# Side-chain swaps in a nanobody against an Actinokineospora DUF2017 protein

The target is a DUF2017 domain-containing protein from Actinokineospora.

Target sequence: MNEHPRGVARRLVAVTRGGAMDPRGPEGALDVLSGPDHRDRLSAVLRELVEATAGMMLCRADSADAEKAFVLDLRDEEGNPVVVDELDPPVRALVRALLAELNGRPEDTGFQLELALLDDPRFDPVDVLVLALLWTVGSIEWCEEHDAPTPGWLV

Starting nanobody, numbered sequentially along the chain: QVQLVESGGGSVQAGGSLRLSCAASGYTGNIHITAWFRQAPGKGDERVAVIYPVILHTNYADSVKGRFTISQDNAKNTVYLQMNSLKPEDTALYYCASGNPNMRSLGLTNWGQGTQVTVSS

Modelled complex:
């Protein structure tokens, strides 16, 4: 069954948050990882996650710097700055996809997502999906703590 | 600080079964992504199975799909590899690795020393 990418993204976010299970179970949410065209379906799900994350980040920043290009202040678990050029290639592409979305360049977003999913035996596309999910869930949690809006389709 | 210790290896006849264990210590919180690798004589490393607990997902190499099953027991901080219908080509050093992707890397950061599996004809 070819579920709409938003539906897949919503269910994956719910599973990642440890919340209510989809009535069809977790296997239904992960069908994007199997079958023909799975790469295109995964790319579409990643786009939904990146767009949602960017949207929540824009709400956090909307009053002060709307006219400036966005620069992410990326930090590791220890609080140290992260240099984009030092990232693993799929992570670098995913970060650049998020930056493109934040700066209103949707064609660049698509290009970077294609790079993030390039066939490379060193990296599993599922690892890219997990990273994107962690970003989206982290953004939702921040919004909930600060009473900021989240996309209605995502909750 | 995370330490991974494999057990359950040994010798078995073709068609037999073994269950490997990867016991983790030093974790603080949820079990991380865990994968089983194998290194056969004269060959490079192969990732045979991986479990992603955050999204409740597992994945397998084509060579073991349908015969091997990865699972976890969160209460024991242990990940298992059930190996059924073993073949001589499954003979290898099996080892586990764990970690979560982060802003710097998608790589697994903790590695075990391995347990030998030998499958005779």
């Amino acid at each position: 069954m070819n579920e709409h990418p938003r539906g897949v993204a919503r269910r994956l976010v719910a599973v990642t948050r440890g919340g209510a299970m989809d009535p069809r179970g977790p296997e239904g949410a992960l069908d994007v990882l199997s079958g023909p065209d799975h790469r295109d379906r995964l790319s579409a799900v990643l786009r939904e996650l990146v767009e949602a994350t960017a949207g929540m980040m824009l709400c956090r920043a909307d009053s002060a710097d709307a006219e400036k290009a966005f620069v992410l202040d990326l930090r590791d678990e220890e609080g140290n700055p992260v240099v984009v050029d030092e990232l693993d290639p799929p992570v670098r592409a995913l970060v650049r996809a998020l930056l493109a979305e934040l700066n209103g360049r949707p064609e660049d977003t698509g290009f970077q997502l294609e790079l993030a999913l390039l066939d490379d035996p060193r990296f599993d596309p599922v690892d890219v999906l997990v990273l994107a999910l962690l970003w989206t869930v982290g953004s939702i949690e921040w919004c909930e703590e600060h009473d900021a809006p989240t996309p209605g389709w995502l909750v | 600080q995370v330490q991974l210790v494999e057990s359950g290896g040994g010798s078995v006849q073709a068609g037999g079964s073994l269950r490997l264990s990867c016991a983790a210590s030093g974790y603080t919180g949820n079990i991380h992504i865990t994968a089983w690798f194998r290194q056969a004589p004269g060959k490079g490393d192969e990732r045979v199975a991986v479990i992603y607990p955050v999204i409740l997902h597992t994945n397998y190499a084509d060579s073991v799909k349908g015969r091997f099953t990865i699972s976890q027991d969160n209460a024991k901080n242990t990940v298992y590899l059930q190996m059924n219908s073993l073949k001589p080509e499954d003979t290898a050093l099996y080892y586990c690795a764990s970690g979560n992707p982060n802003m710097r890397s998608l790589g697994l950061t903790n590695w075990g020393q391995g347990t030998q599996v030998t499958v005779s004809s």

All structures and binding effects described here come from computed models of the complex, not from measurements.

## Trial 1

With the swap Y52L in CDR2, the nanobody ranks lower than the starting design. Binder Y52 hydrogen-bonds to target D124 and D127 while resting against V126, whereas the leucine variant cannot be placed reliably on the target. Leucine has neither the ring nor the hydroxyl, so it probably cannot serve both the nonpolar and the acidic parts of this site. The starting sequence remains the working design.

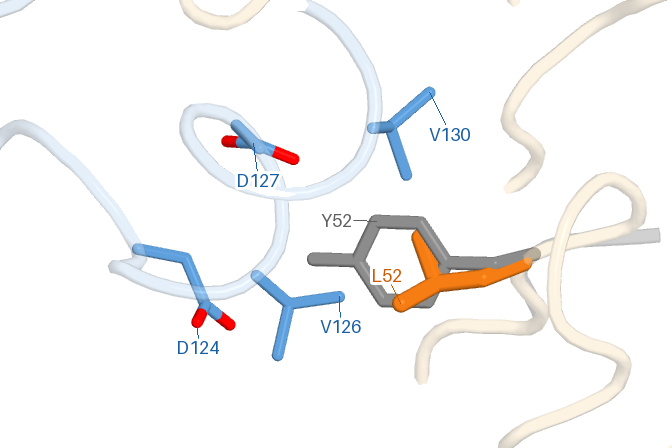
Y52L laid onto the earlier pose near target D124, V126 and D127, with the old side chain gray, the new one orange and target residues blue. Here and below, any dashes link polar atoms that lie close in one sampled model; the discussion ignores those that don't recur across predictions.

## Trial 2

Two CDR3 swaps, M103I and L106I, send computed binding sharply up. Binder M103 lies against target L74 and W135, while I103 meets L74, D76, V82 and L87. At binder position 106, isoleucine keeps target V91, F123 and D127, trades P90 for V128, and gives up a backbone hydrogen bond to D88. Elsewhere, binder L56 gains contact with target P23, and binder R104 settles against target D76.

Isoleucine branches close to the backbone and may fit these largely nonpolar patches more snugly, although the gain cannot be assigned to either swap alone. Both enter the working design.

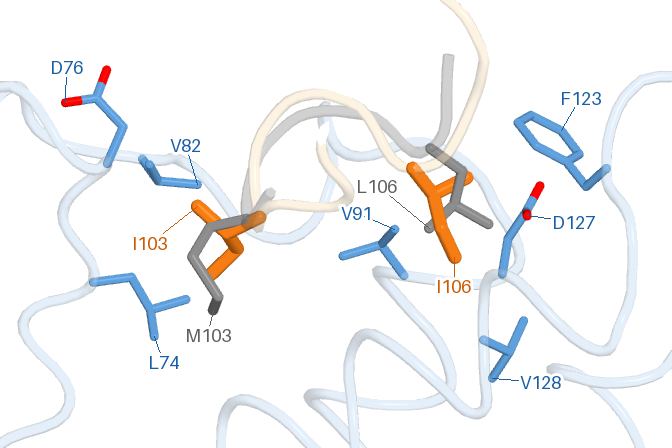
M103I and L106I among target L74, D76, V82, V91, F123 and V128.

## Trial 3

The predicted effect of R104P with I106A is negative. Binder R104 forms a salt bridge with target D76, hydrogen-bonds to the backbone of P81 and leans on V82. The variant adopts a different pose, with its proline beside target L74 and W135. Alanine at binder position 106 only grazes target L131, leaving the patch around V91 and F123. Lost charge pairing and lost nonpolar bulk may both contribute, and neither swap is kept.

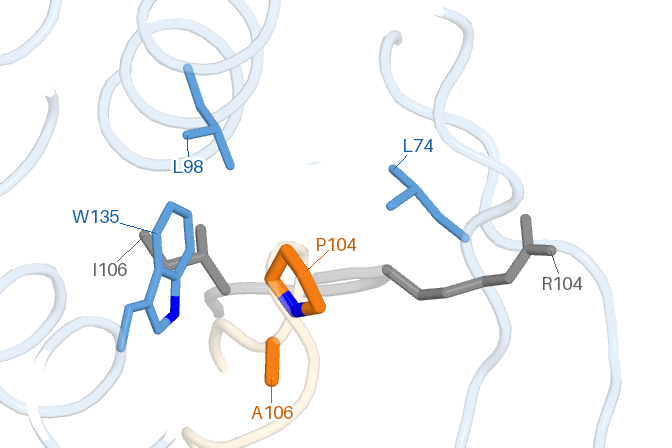
R104P and I106A near target L74, L98 and W135, with the old binder laid onto the new pose.

## Trial 4

A variant carrying L56I in CDR2 and G107P in CDR3 scores far below the working design. Before the swaps, binder L56 sits against target V15 and P23, and binder G107 lightly brushes target D127. Afterwards there is no dependable pose from which to read contacts. Proline might forbid a loop shape that glycine allows, but its effect cannot be separated from that of L56I.

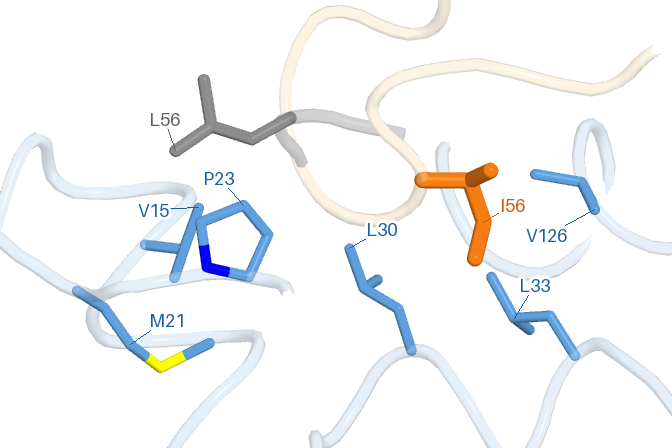
L56I laid onto the earlier pose, near target V15, M21, P23 and L30.

## Trial 5

The CDR2 swap H57Y is expected to give a stronger binder. Tyrosine touches the same target residues as histidine, L30, L33 and V126, and nearby binder V54 gains contact with target V130. Since the partners at position 57 are unchanged, the likely benefit is a larger ring that covers this hydrophobic patch more fully. H57Y is carried forward.

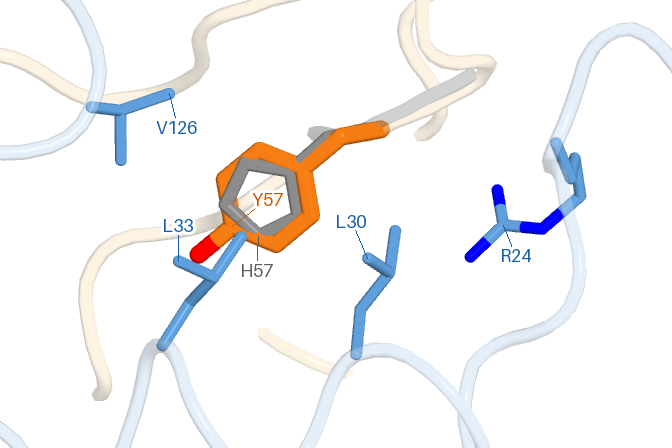
H57Y beside target R24, L30, L33 and V126.

## Trial 6

Computed binding falls steeply when Y57F is combined with G107D. The working design holds Y57 against target L30, L33 and V126, with G107 at the edge of target D127, but the variant finds no trustworthy placement. An aspartate so near D127 could be repelled by it. The missing tyrosine hydroxyl may matter too, and this pair does not distinguish the two explanations.

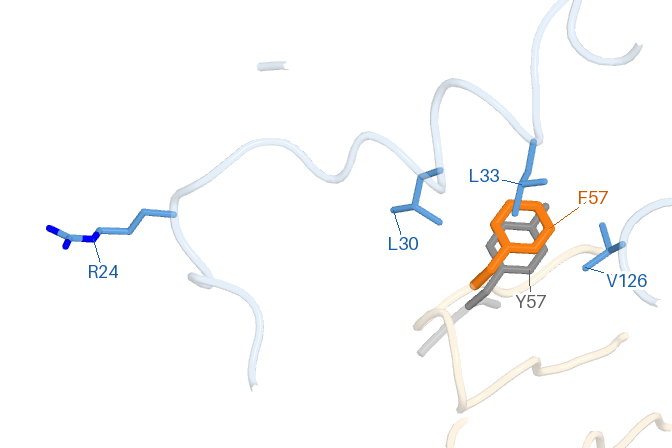
Y57F with target R24, L30, L33 and V126.

## Trial 7

Together, L56D, N102M and G107K rank far lower than the working design. Binder L56 normally contacts target V15, while binder N102 and G107 only skim target L131 and D127, respectively. The variant's pose is too uncertain to show new contacts. A carboxylate would be a poor partner for nonpolar V15, though any of the three swaps could be responsible.

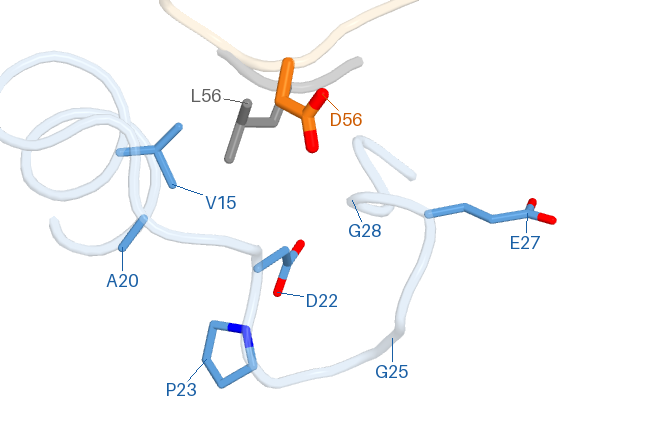
L56D near target V15, D22, P23 and E27.

## Trial 8

The CDR3 swaps I103F, I106L and G107R are expected to make a weaker binder. At binder position 103, phenylalanine keeps target W135 but exchanges D76, V82 and L87 for L74 and V95. Leucine at 106 retains target V91 and D127 and adds P90, while losing F123, V128 and L131. Binder R107 makes a new salt bridge with target D88, yet binder R104 loses its hydrogen bond to the target P81 backbone. The added charge pair apparently does not repay the rearrangement around it, and the working design stands.

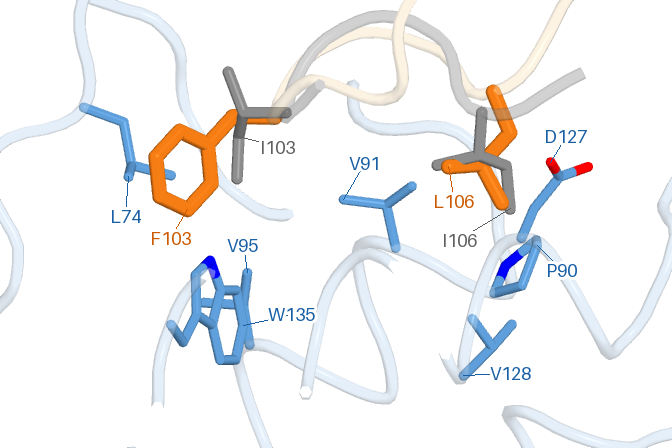
I103F and I106L among target L74, P90, V91, V95, D127 and W135.

## Trial 9

L56G and I106G have a strongly negative predicted effect. Binder position 56 leaves target V15 and makes only glancing contact with L30. Position 106, previously nestled among target V91, F123, D127, V128 and L131, has no lasting partner, and binder I103 loses target D76. Glycine removes nonpolar surface and loosens the backbone, and either change could be costly in these loops.

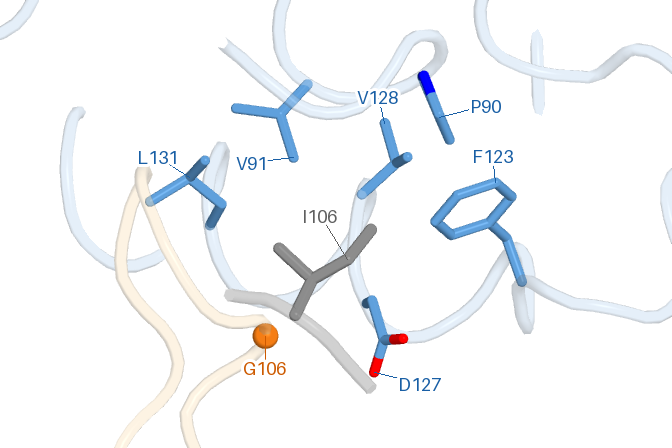
I106G with target V91, F123, D127, V128 and L131.

## Trial 10

Pairing I33T in CDR1 with N102P in CDR3 puts the score far below that of the working design. Binder I33 and N102 have only marginal contact with target D127 and L131, respectively, and their replacements make no consistent contact. The clearer losses are next door: binder H32 parts from target L134, and binder I103 from target D76 and L87. One or both swapped residues may therefore help to position their neighbours.

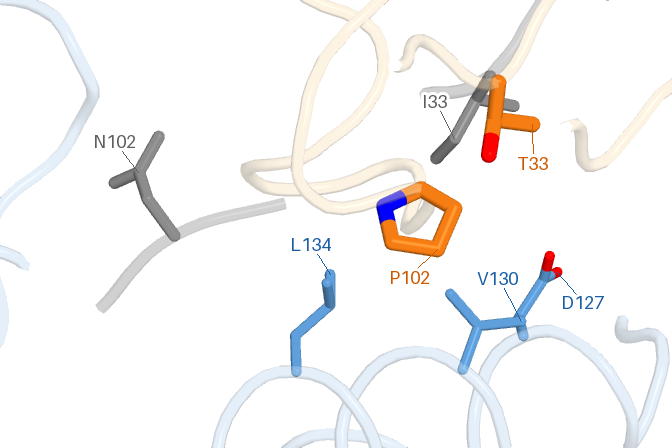
I33T and N102P near target D127, V130 and L134, with the old binder laid onto the new pose.

## Trial 11

I106N alone drives computed binding far down. Where the binder's isoleucine fills the site lined by target V91, F123, D127, V128 and L131, asparagine scarcely reaches D127. CDR2 contacts shift as well: binder V54 trades target V130 for V15, binder L56 trades V15 for R24, and binder Y57 loses L30 while gaining a hydrogen bond to D124. Asparagine is close to isoleucine in size but polar, which suggests that this site needs hydrophobic character as well as bulk.

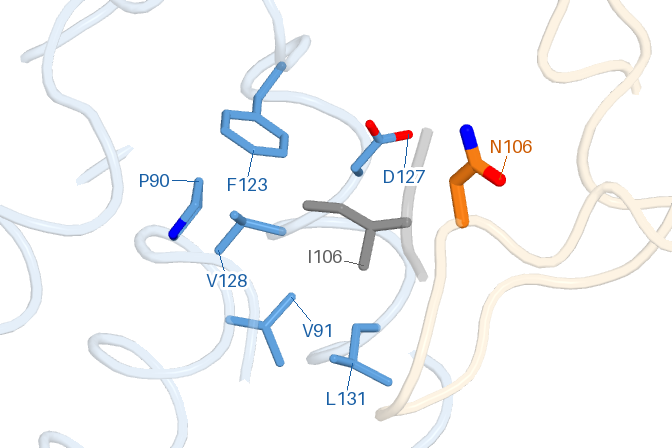
I106N amid target V91, F123, D127, V128 and L131.

## Trial 12

With Y52D, R104S and I106P, the nanobody is expected to be a much weaker binder. No reliable complex emerges. The swaps remove the binder side chains that hydrogen-bond to target D127 (Y52), pair with target D76 (R104) and occupy the target V91 and F123 site (I106). D52 would also bring negative charge toward an acidic surface, so several causes are plausible.

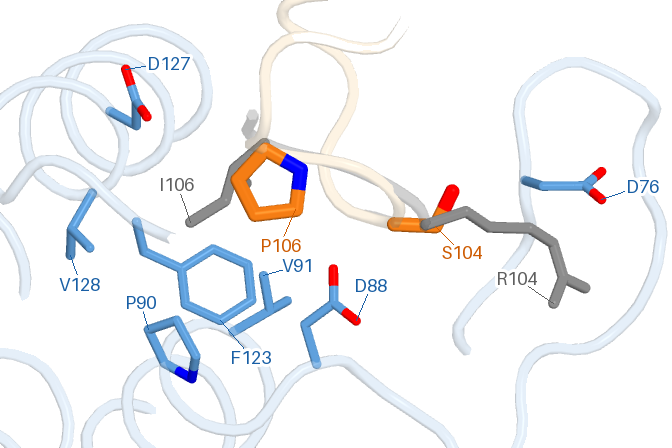
R104S and I106P laid onto the earlier pose, near target D76, D88, V91 and F123.

## Trial 13

The combination of L56V, P101R and I103V ranks much lower. In the working design, binder L56 meets target V15, binder P101 meets V130, and binder I103 meets D76, V82, L87 and W135. The variant cannot be positioned with confidence. The shorter valines may fall short of their partners, and arginine may sit poorly against nonpolar V130, but neither idea is tested separately.

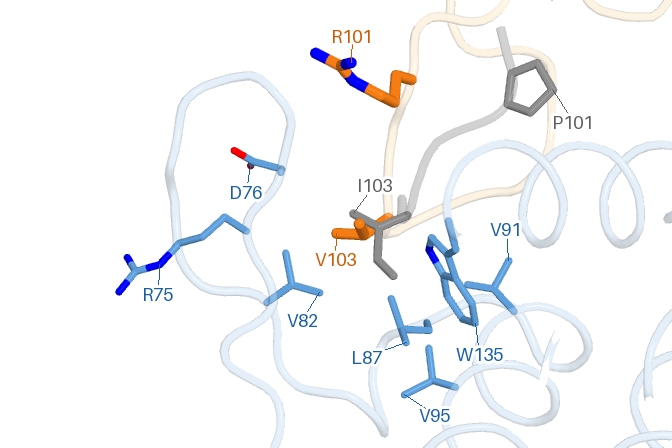
P101R and I103V, shown with target D76, V82, L87 and W135.

## Trial 14

For Y52R, V54I and I103Y, the predicted effect is large and negative. Binder R52 keeps target V126, loses V130 and replaces tyrosine's hydrogen bond with salt bridges to D124 and D127. Binder I54 adds target L134 to T16 and V130. Binder Y103 leaves the isoleucine's partners for target L74 and R75, hydrogen-bonding to the R75 backbone.

Elsewhere, binder R104 gains target L87 and a backbone hydrogen bond with D88 but loses its bond to P81, and binder Y57 loses target V126. The contacts do not clearly explain so large a drop, although poor accommodation of a ring at position 103 would also fit trial 8.

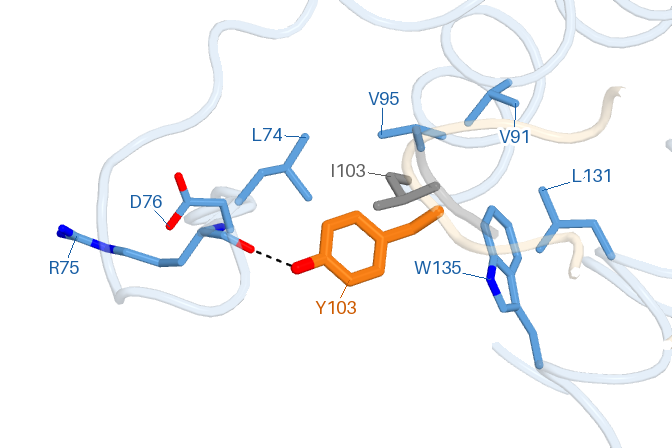
I103Y near target L74, R75, D76 and W135.

## Trial 15

V54T leaves computed binding about the same. Threonine at this CDR2 position preserves the contact with target T16 but not that with V130. It resembles valine in shape, and the site seems to tolerate its hydroxyl without benefiting from it. The working design keeps valine.

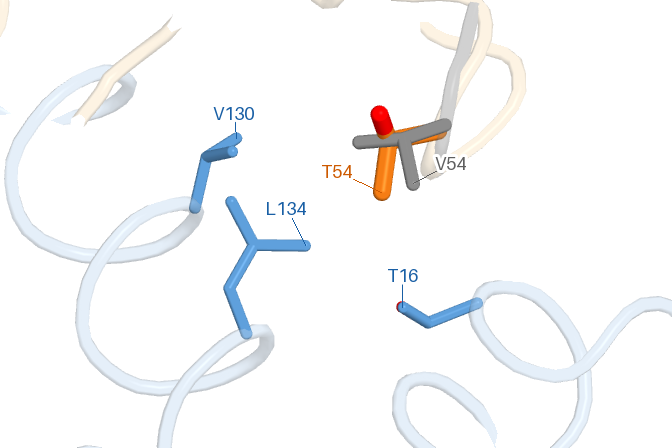
V54T beside target T16, V130 and L134.

## Trial 16

The variant with N30R, I55L and P101L scores above the working design. Binder position 30, in CDR1, has no persistent target contact before or after, and position 55 rests on target V130 with either side chain. Binder L101 keeps proline's contact with target V130 and extends to D127, while binder I106 gains target D88. Fuller packing along the target helix bearing D127 and V130 is a reasonable explanation, but no single swap can take the credit. All three are kept.

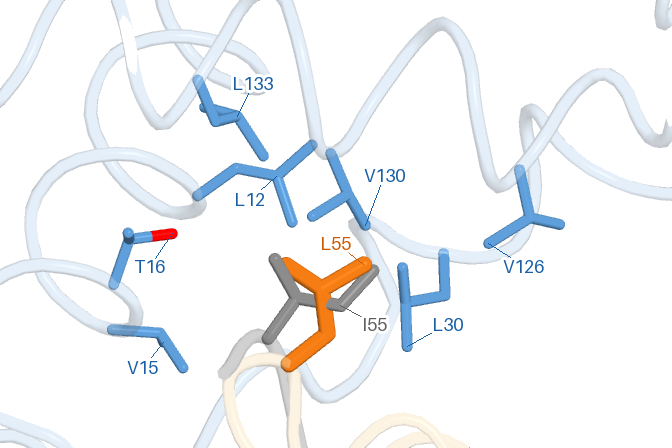
I55L among target V15, T16, V126, V130 and L133.

## The final design and what the target favors

The best design overall carries N30R, I55L, H57Y, P101L, M103I and L106I. It ranks far higher than the starting nanobody, and its interface is predicted with confidence.

Final sequence: QVQLVESGGGSVQAGGSLRLSCAASGYTGRIHITAWFRQAPGKGDERVAVIYPVLLYTNYADSVKGRFTISQDNAKNTVYLQMNSLKPEDTALYYCASGNLNIRSIGLTNWGQGTQVTVSS

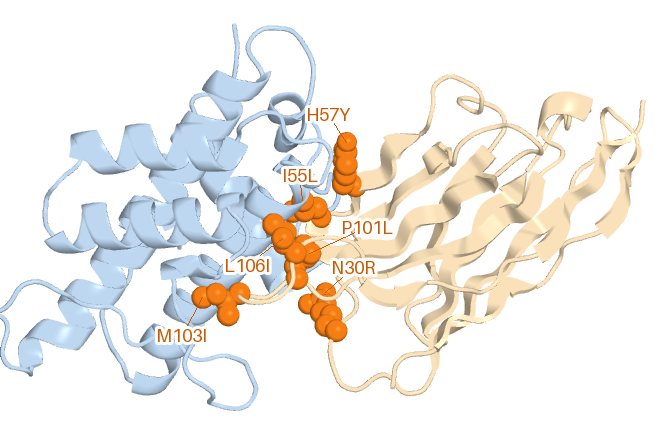
The whole final complex, with the target pale blue, the binder pale orange and the side chains that differ from the start as orange spheres.

The predictions favor a CDR3 with branched hydrophobic side chains: I103 against target L74, V82, L87 and W135, and I106 against target V91, F123 and V128. Between them, binder R104 supplies a positive charge for target D76 and a hydrogen bond to the P81 backbone. In CDR2 they favor tyrosine at 52, which both packs and hydrogen-bonds at target D127, and tyrosine at 57, over target L30, L33 and V126. Binder leucines 55 and 101 cover target V130, binder L56 meets target V15 and P26, and framework R47 pairs with target D124. Binder position 54 accepts valine or threonine.

The clearest changes to avoid in the binder are leucine at 52 and polar asparagine at 106, each unfavorable on its own. Combined swaps also argue, less directly, against aromatic rings at 103, very small residues at 56 or 106, prolines at 102, 104 or 106, and replacing G107, whose backbone hydrogen-bonds to target D127 in the final model. Although the target surface is acidic, the variants that add salt bridges while rearranging the nonpolar contacts rank lower, so the predictions favor preserving the hydrophobic fit over adding charge.